Substitutions in a minibinder against an MBL fold hydrolase

The target is an MBL fold hydrolase from Alphaproteobacteria.

Target sequence: MLREVSNKDISLPGLFVTEPADLPFMQGVEVRSYLIKTDNGSIVIYNSPGLSQDKNAIVELGAPSALLMSHWHEAMYKAPELDVTAYVATSDLSQTRASMSGVVDLATYSGSNNAIEIISTPGHTAGFSMFLWTCGAHRVLFSGDMIWSHHNRWEAVVLDESNRQHYISSLETIAELDFDVLVPWVSMRGEQHTILSDKLSARHKILKIIERLKGDEVA

Starting binder sequence: MLKKLVIDAKPSEAVKKRIRAFGAELGVEVEFDESAAPLTAGDPEKILESFILYAVRQYAADN

Structure prediction before any mutation:
């Protein structure tokens, strides 16, 4: 069932999370979608099976006007059972459209007035985007697959098709970004899917990812 | 003792062969549990293979 993300440790009013779905090729790894409630509906961040599973609760919360996808791999789960327009960045558009009809170029999305900033962060895929949401005193970074926490260490997901140099450049930008909450698309079962941090700690962890990427280490 | 990784996926036989060969190079025996797989051969096979190879590499590093 769709649930509020806020808990005793972190207050993020208006942020909701779907039931998790398993990532079939990594044991103990889950994917989730998030909804940001707006005055007239909601905005969905990330595609996942949770959108179809929780569809009735999602419509009741506020009819979604957009699904913002971080990158084309989210299309592995195909279109959700929701009346929503999906967006992905230009460089991932054709690969996303191979699995999902009607996907729109994220460059045409005009939702900046919902306190969501779109940040181009190529590396994991060419058309990777992160979303930065301001919620009260918190700045929430939806990092997709570019940054996630694996056994409590922040890591990159570098595939054979990924561009390591673009990954490094994008992370250098994000290391200096003012944010204190990390929300990846993927998370370990039993670990937090919404990770409270702080600007200095997040910067340090991202610089460690960059160090591993430059040293030819598996991140 | 043989390290074994079970993957819930149904890739094509050609893709399975490549994944098993890669796993063997890392000391990992890869099996596919196709009975409840959410992804099938009709999905983008390039991305399915890339993610599975990543998963095999991470499993080998962790064990």
């Amino acid at each position: 069932m769709l649930r509020e993300v806020s808990n005793k440790d972190i207050s993020l009013p208006g942020l909701f999370v779907t039931e998790p779905a398993d990532l079939p090729f990594m044991q103990g790894v889950e994917v989730r979608s998030y909804l940001i409630k707006t005055d007239n509906g909601s905005i969905v961040i990330y595609n996942s099976p949770g959108l179809s599973q929780d569809k009735n609760a999602i419509v009741e919360l506020g009819a979604p006007s957009a699904l913002l996808m971080s990158h084309w791999h989210e299309a592995m789960y195909k279109a959700p059972e929701l009346d929503v327009t999906a967006y992905v960045a230009t460089s991932d558009l054709s690969q996303t459209r191979a699995s999902m009809s009607g996907v729109v170029d994220l460059a045409t999305y005009s939702g900046s007035n919902n306190a969501i900033e779109i940040i181009s962060t190529p590396g994991h895929t060419a058309g990777f985007s992160m979303f930065l949401w301001t919620c009260g005193a918190h700045r929430v970074l939806f990092s997709g697959d570019m940054i996630w926490s694996h056994h409590n260490r922040w890591e990159a997901v570098v595939l054979d098709e990924s561009n390591r140099q673009h990954y490094i450049s994008s992370l250098e930008t994000i290391a200096e970004l003012d944010f204190d909450v990390l929300v990846p698309w993927v998370s370990m079962r039993g670990e937090q899917h919404t990770i409270l941090s702080d600007k200095l700690s997040a910067r340090h962890k991202i610089l460690k990812i960059i160090e591993r990427l430059k040293g030819d280490e598996v991140a | 003792m043989l390290k074994k990784l079970v993957i819930d996926a149904k890739p094509s036989e050609a893709v399975k062969k490549r994944i098993r060969a890669f796993g063997a190079e890392l000391g990992v025996e890869v099996e596919f549990d196709e009975s409840a797989a959410p992804l099938t051969a009709g999905d983008p096979e390039k991305i399915l293979e890339s993610f599975i190879l990543y998963a095999v590499r991470q499993y080998a590093a962790d064990n």

All structures and binding effects here are computed rather than measured, and may be mistaken.

1. Y54A removes a ring from the binder's second helix, where Tyr54 rests against the target's Met26, Val157 and Leu159. The variant scores below the starting design, which remains the parent, the best design so far and the base for further substitutions. No reliable binding pose emerges, so new contacts cannot be assigned. Alanine is probably too small to cover this nonpolar patch.

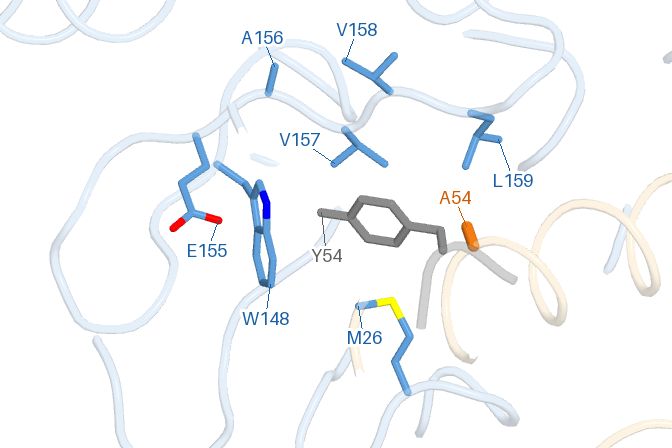
Y54A beside target Met26, Val157 and Leu159, with the old side chain gray, the new one orange and target residues blue. Here and below, any dashes link polar atoms that lie close in one sampled model; only those that persist from model to model count as bonds in the text.

2. D8L and I47V come together. Binder loop residue Asp8 forms a backbone hydrogen bond with target Pro24, while Ile47, in the second helix, touches target Trp72 and His73. The pair is predicted to be harmless, and the parent stays. Leu8 keeps the hydrogen bond, which needs no particular side chain. The shorter Val47 reaches only Trp72, a loss that new contacts elsewhere may offset.

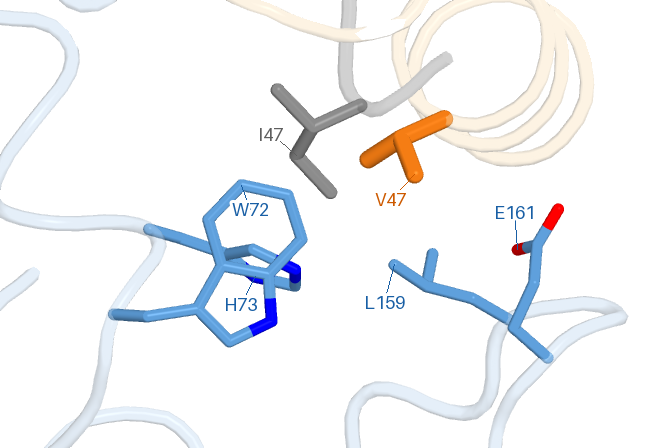
I47V near target Trp72 and His73.

3. D43I replaces a binder loop aspartate that forms a salt bridge with target Lys78, and F51A removes a helix phenylalanine lying against target Phe25, His73 and Leu159. This variant outperforms the parent in silico, and both substitutions are carried forward. Ile43 meets target Met76, Ala51 still touches Phe25, and binder Thr40 gains contact with target Pro24 and Phe25. New nonpolar packing may outweigh the losses, but neither substitution can be credited alone.

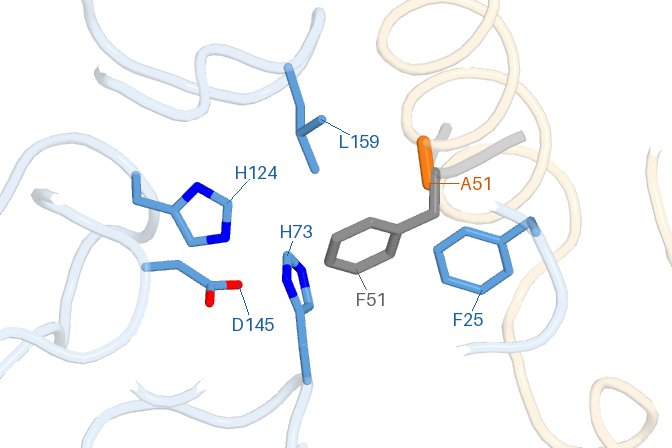
F51A among target Phe25, His73 and Leu159.

4. K46N and Y54V both alter the second helix. Lys46 leans on target Glu161; Tyr54 covers its nonpolar patch and, in this parent, hydrogen bonds to target Trp148 and the Ala156 backbone. The combination is predicted to be harmful and is dropped. Asn46 only grazes Glu161, and Val54 retains just Leu159. Losing the ring is a likely cause, given Y54A, though K46N may contribute.

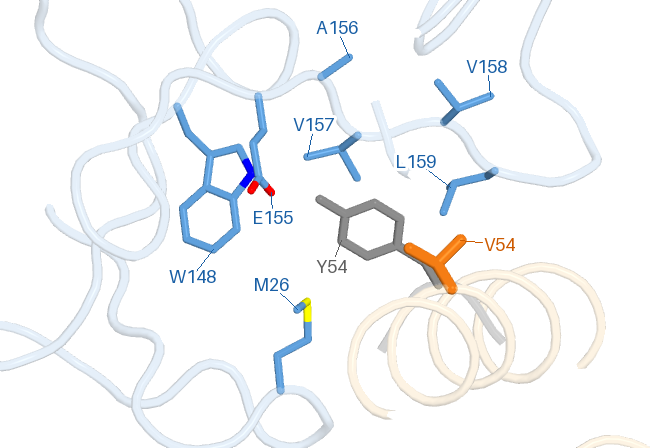
Y54V with target Met26, Trp148, Ala156, Val157 and Leu159.

5. D8M changes the binder loop residue beside target Pro24, and D62S shortens an aspartate at the end of the second helix that hydrogen bonds to target His150 and His151. The variant scores level with the parent and is not kept. Met8 preserves the backbone bond, while Ser62 hardly reaches the histidines, suggesting that those hydrogen bonds add little.

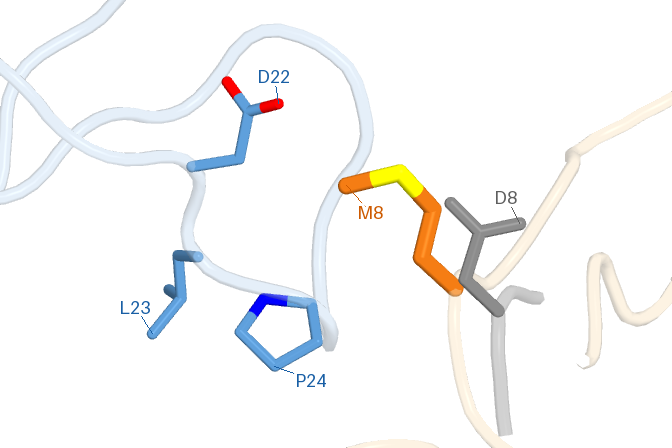
D8M next to target Asp22, Leu23 and Pro24.

6. L48I and Q58D lie in the second helix. Leu48 touches target Phe25, while Gln58 rests on target Met26 and hydrogen bonds to His150 and Glu155. In silico the pair underperforms the parent, which stands. Ile48 still meets Phe25, but Asp58 loses the glutamine's contacts and puts a negative charge near Glu155. Repulsion is a plausible reason, although the two effects are not separated.

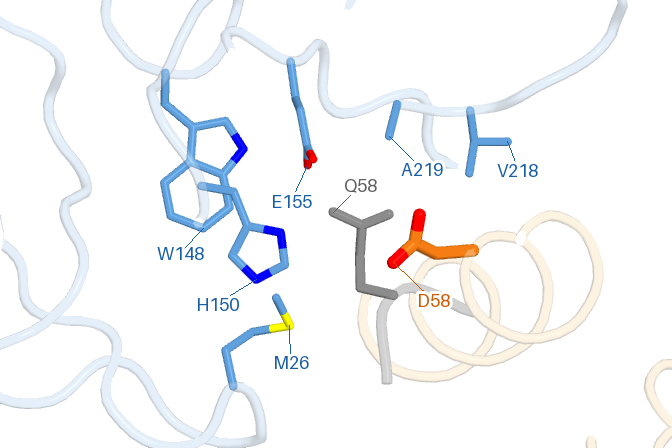
Q58D near target Met26, His150 and Glu155.

7. Q58R alone replaces the same glutamine, with its hydrogen bonds to target His150 and Glu155. It is predicted to be helpful and joins the parent. Arg58 keeps the Met26 contact and the His150 bond, reaches target Ala219 and forms a salt bridge with Glu155. That attraction apparently outweighs the nearby positive charge of target Arg153, and fits the opposite result for the aspartate variant.

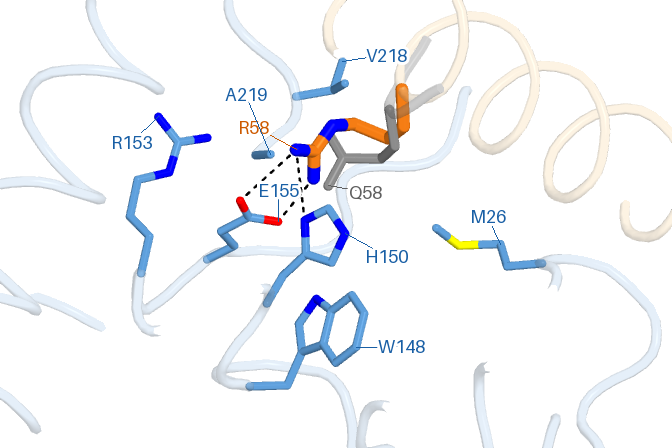
Q58R among target His150, Arg153, Glu155 and Ala219.

8. I47M and A55M put methionines into the second helix. Ile47 contacts target Trp72, His73 and Glu161, whereas Ala55 only brushes target Phe25 and Met26. The variant scores about the same as the parent, which is retained. Met47 trades Glu161 for target Met76, and Met55 settles against Phe25 and Met26. The added packing brings no evident gain, perhaps because flexible side chains are costly to hold still.

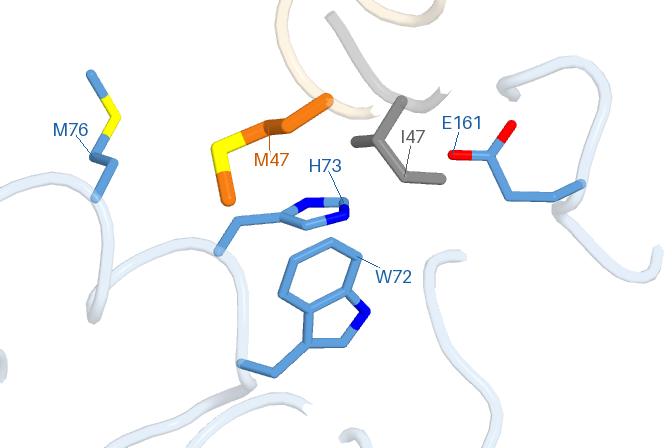
I47M beside target Trp72, His73, Met76 and Glu161.

9. A55I enlarges the binder alanine at the edge of target Phe25 and Met26, while R58A removes the arginine bonded to target His150 and Glu155. The variant scores far below the parent and is discarded. Ile55 contacts both nonpolar residues, but Ala58 loses the polar bonds, and binder Arg57 loses a salt bridge to target Asp160. The missing Arg58 is the likelier cause, though a branched isoleucine may also fit poorly in this helix.

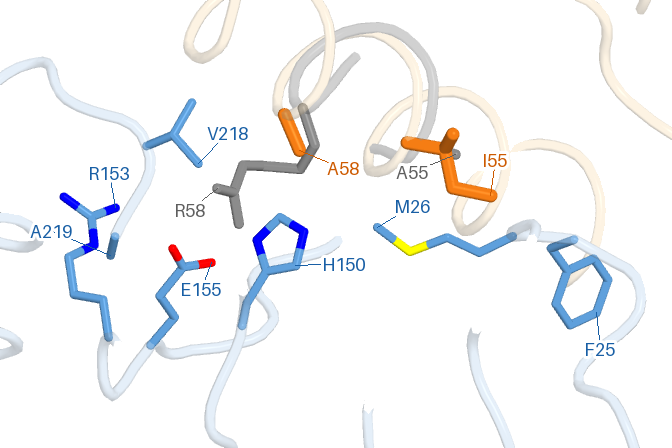
R58A and A55I with target Phe25, Met26, His150 and Glu155.

10. S50K replaces a serine in the binder's second helix that hydrogen bonds to target Glu161. The substitution is predicted to be very harmful, so serine stays. Lys50 does form a salt bridge with Glu161, but binder Tyr54 loses its contacts with target Ala156 and Val218, and binder Arg57 loses target Asp160 and lies near target Arg164. The longer side chain may unsettle the helix, costing more than the charge pair provides.

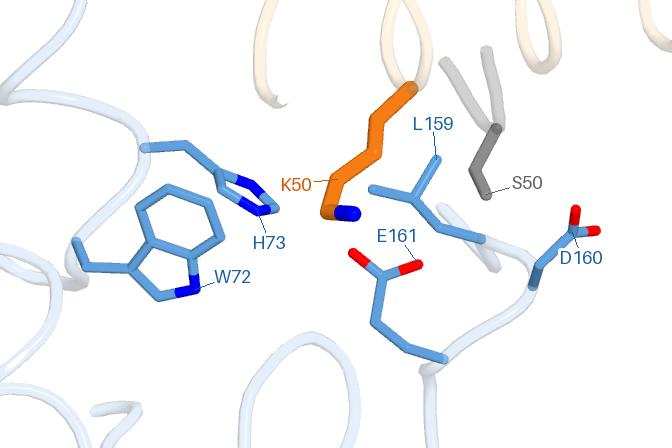
S50K near target Leu159, Asp160 and Glu161.

11. I47L moves the branch point of the binder side chain touching target Trp72, His73 and Glu161. Scoring above the parent, this variant takes its place. Leu47 keeps Trp72 and His73, while binder Tyr54 regains a hydrogen bond to target Trp148 and binder Ala55 closes on target Met26. Leucine suits helices better than isoleucine and may let this one sit more comfortably.

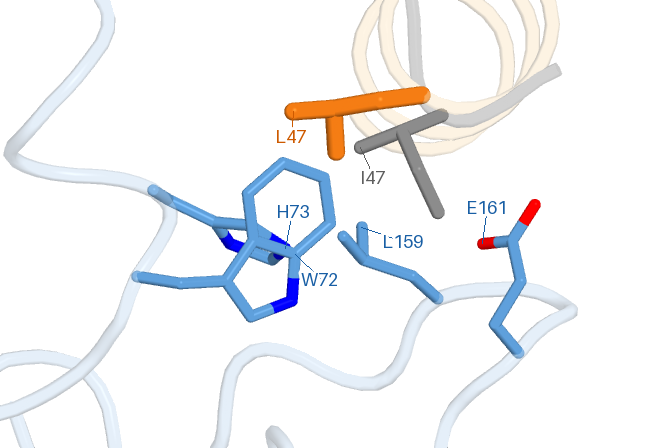
I47L beside target Trp72, His73 and Glu161.

12. Y54M and R57L replace the binder tyrosine spanning target Met26, Val157 and Leu159 and an arginine that now only skims target Asp216 and Val218. The pair underperforms by a wide margin in silico and is set aside. The predicted pose is too uncertain for contacts to explain this. The result agrees with earlier losses of the ring, but R57L may share the cost.

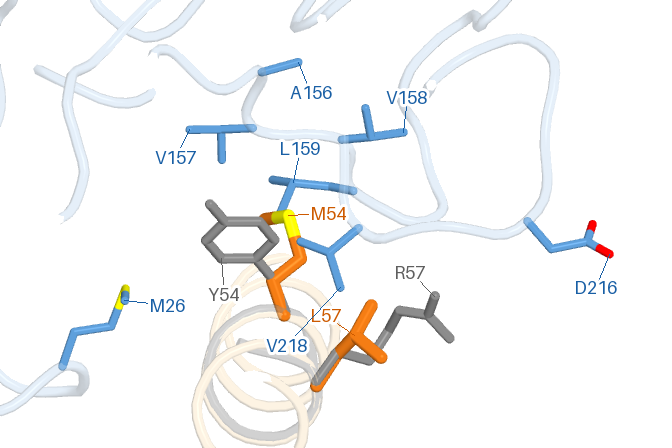
Y54M and R57L laid onto the parent's pose, near target Met26, Val157, Leu159, Asp216 and Val218.

13. Y54L alone puts leucine where the binder's tyrosine covers that patch and hydrogen bonds to target Trp148 and Ala156. It scores far below the parent, and tyrosine stays. Leu54 touches only target Leu159, and binder Ile7, Leu39 and Ala55 also lose contacts. Hydrophobicity alone seems insufficient here.

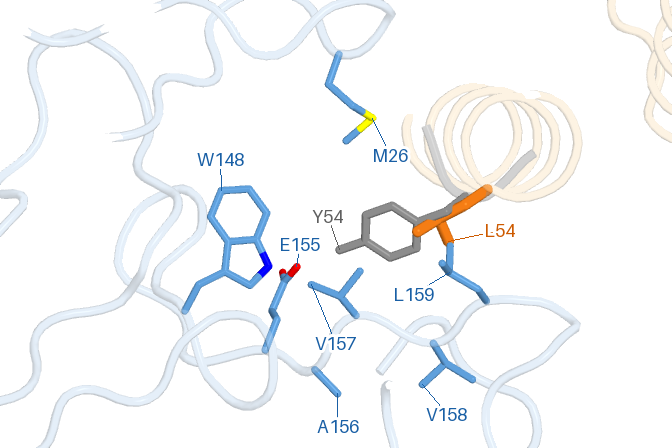
Y54L among target Met26, Trp148, Val157 and Leu159.

14. Y54F removes just the hydroxyl, the group through which binder Tyr54 can bond to target Trp148 and Ala156. The change is predicted to be harmless, though it is not adopted. Phe54 lacks both hydrogen bonds but still spans target Met26, Val157 and Leu159, and adds Val218. Taken with the other variants at this position, this suggests that the aromatic ring matters more than the hydroxyl.

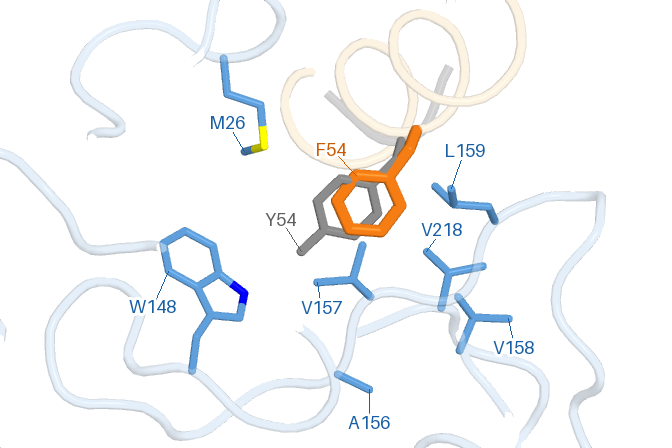
Y54F with target Met26, Val157, Leu159 and Val218.

15. L47Y and L53R replace two leucines of the second helix. Leu47 lies against target Trp72 and His73, and Leu53 scarcely reaches target Asp160. The variant outperforms the parent in silico and replaces it. Tyr47 keeps both partners and extends to target Leu159, while Arg53 forms a salt bridge with Asp160. Broader packing, charge pairing or both could account for the gain.

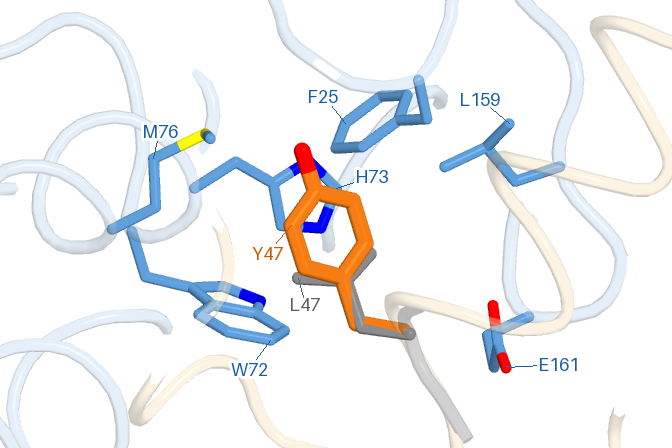
L47Y among target Trp72, His73 and Leu159.

16. K46R exchanges the binder lysine resting on target Glu161 for another positive residue. The variant scores on a par with the parent, which is kept. Arg46 makes only glancing contact with Glu161, and binder Ile52 gains contact with target Phe25. Neither basic residue forms a salt bridge here, which may explain the indifference.

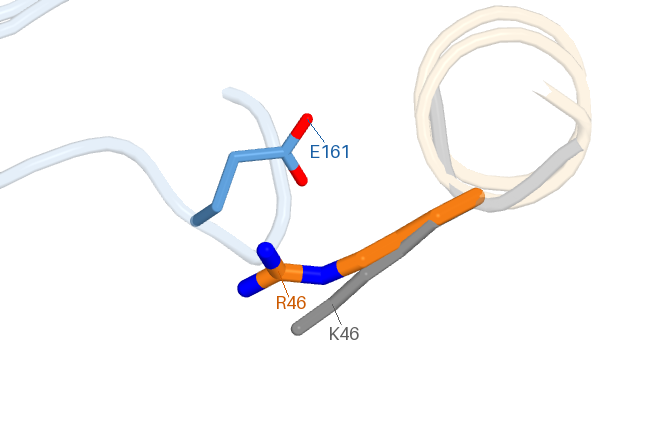
K46R beside target Glu161.

The best design overall is variant 15, which carries D43I, I47Y, F51A, L53R and Q58R relative to the start. It scores far above the starting design, and its interface is predicted with confidence.

Final binder sequence: MLKKLVIDAKPSEAVKKRIRAFGAELGVEVEFDESAAPLTAGIPEKYLESAIRYAVRRYAADN

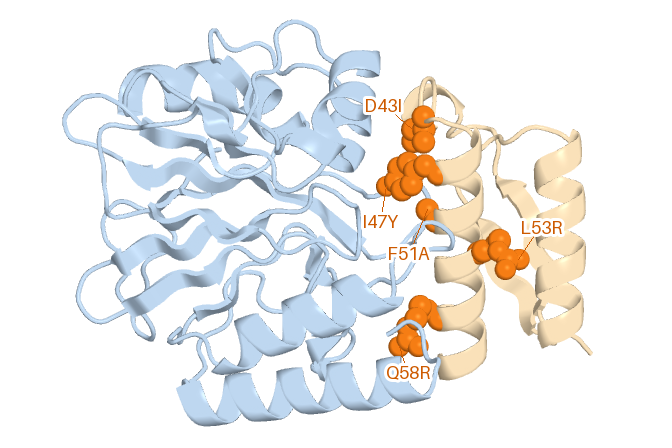
The whole final complex, with the target pale blue, the binder pale orange and side chains that differ from the start as orange spheres.

The predictions favor a binder whose second helix lays nonpolar side chains across the target and sets positive charges beside selected acidic residues. Binder position 54 needs an aromatic ring, tyrosine or phenylalanine, over target Met26, Val157 and Leu159. Position 58 favors arginine, reaching target His150 and Glu155. Against target Trp72 and His73, position 47 prefers leucine to isoleucine, and tyrosine does better still when combined with Arg53 facing target Asp160. Binder Ile43 and Ala51, on target Met76 and Phe25, are likewise supported only as a pair. Binder positions 8 and 62 appear tolerant.

The predictions argue against nonaromatic residues at binder position 54 and, less directly, against aspartate or alanine at 58. They also favor keeping the small Ser50 beside target Glu161 over lysine, whose new salt bridge comes with lost contacts further along the helix.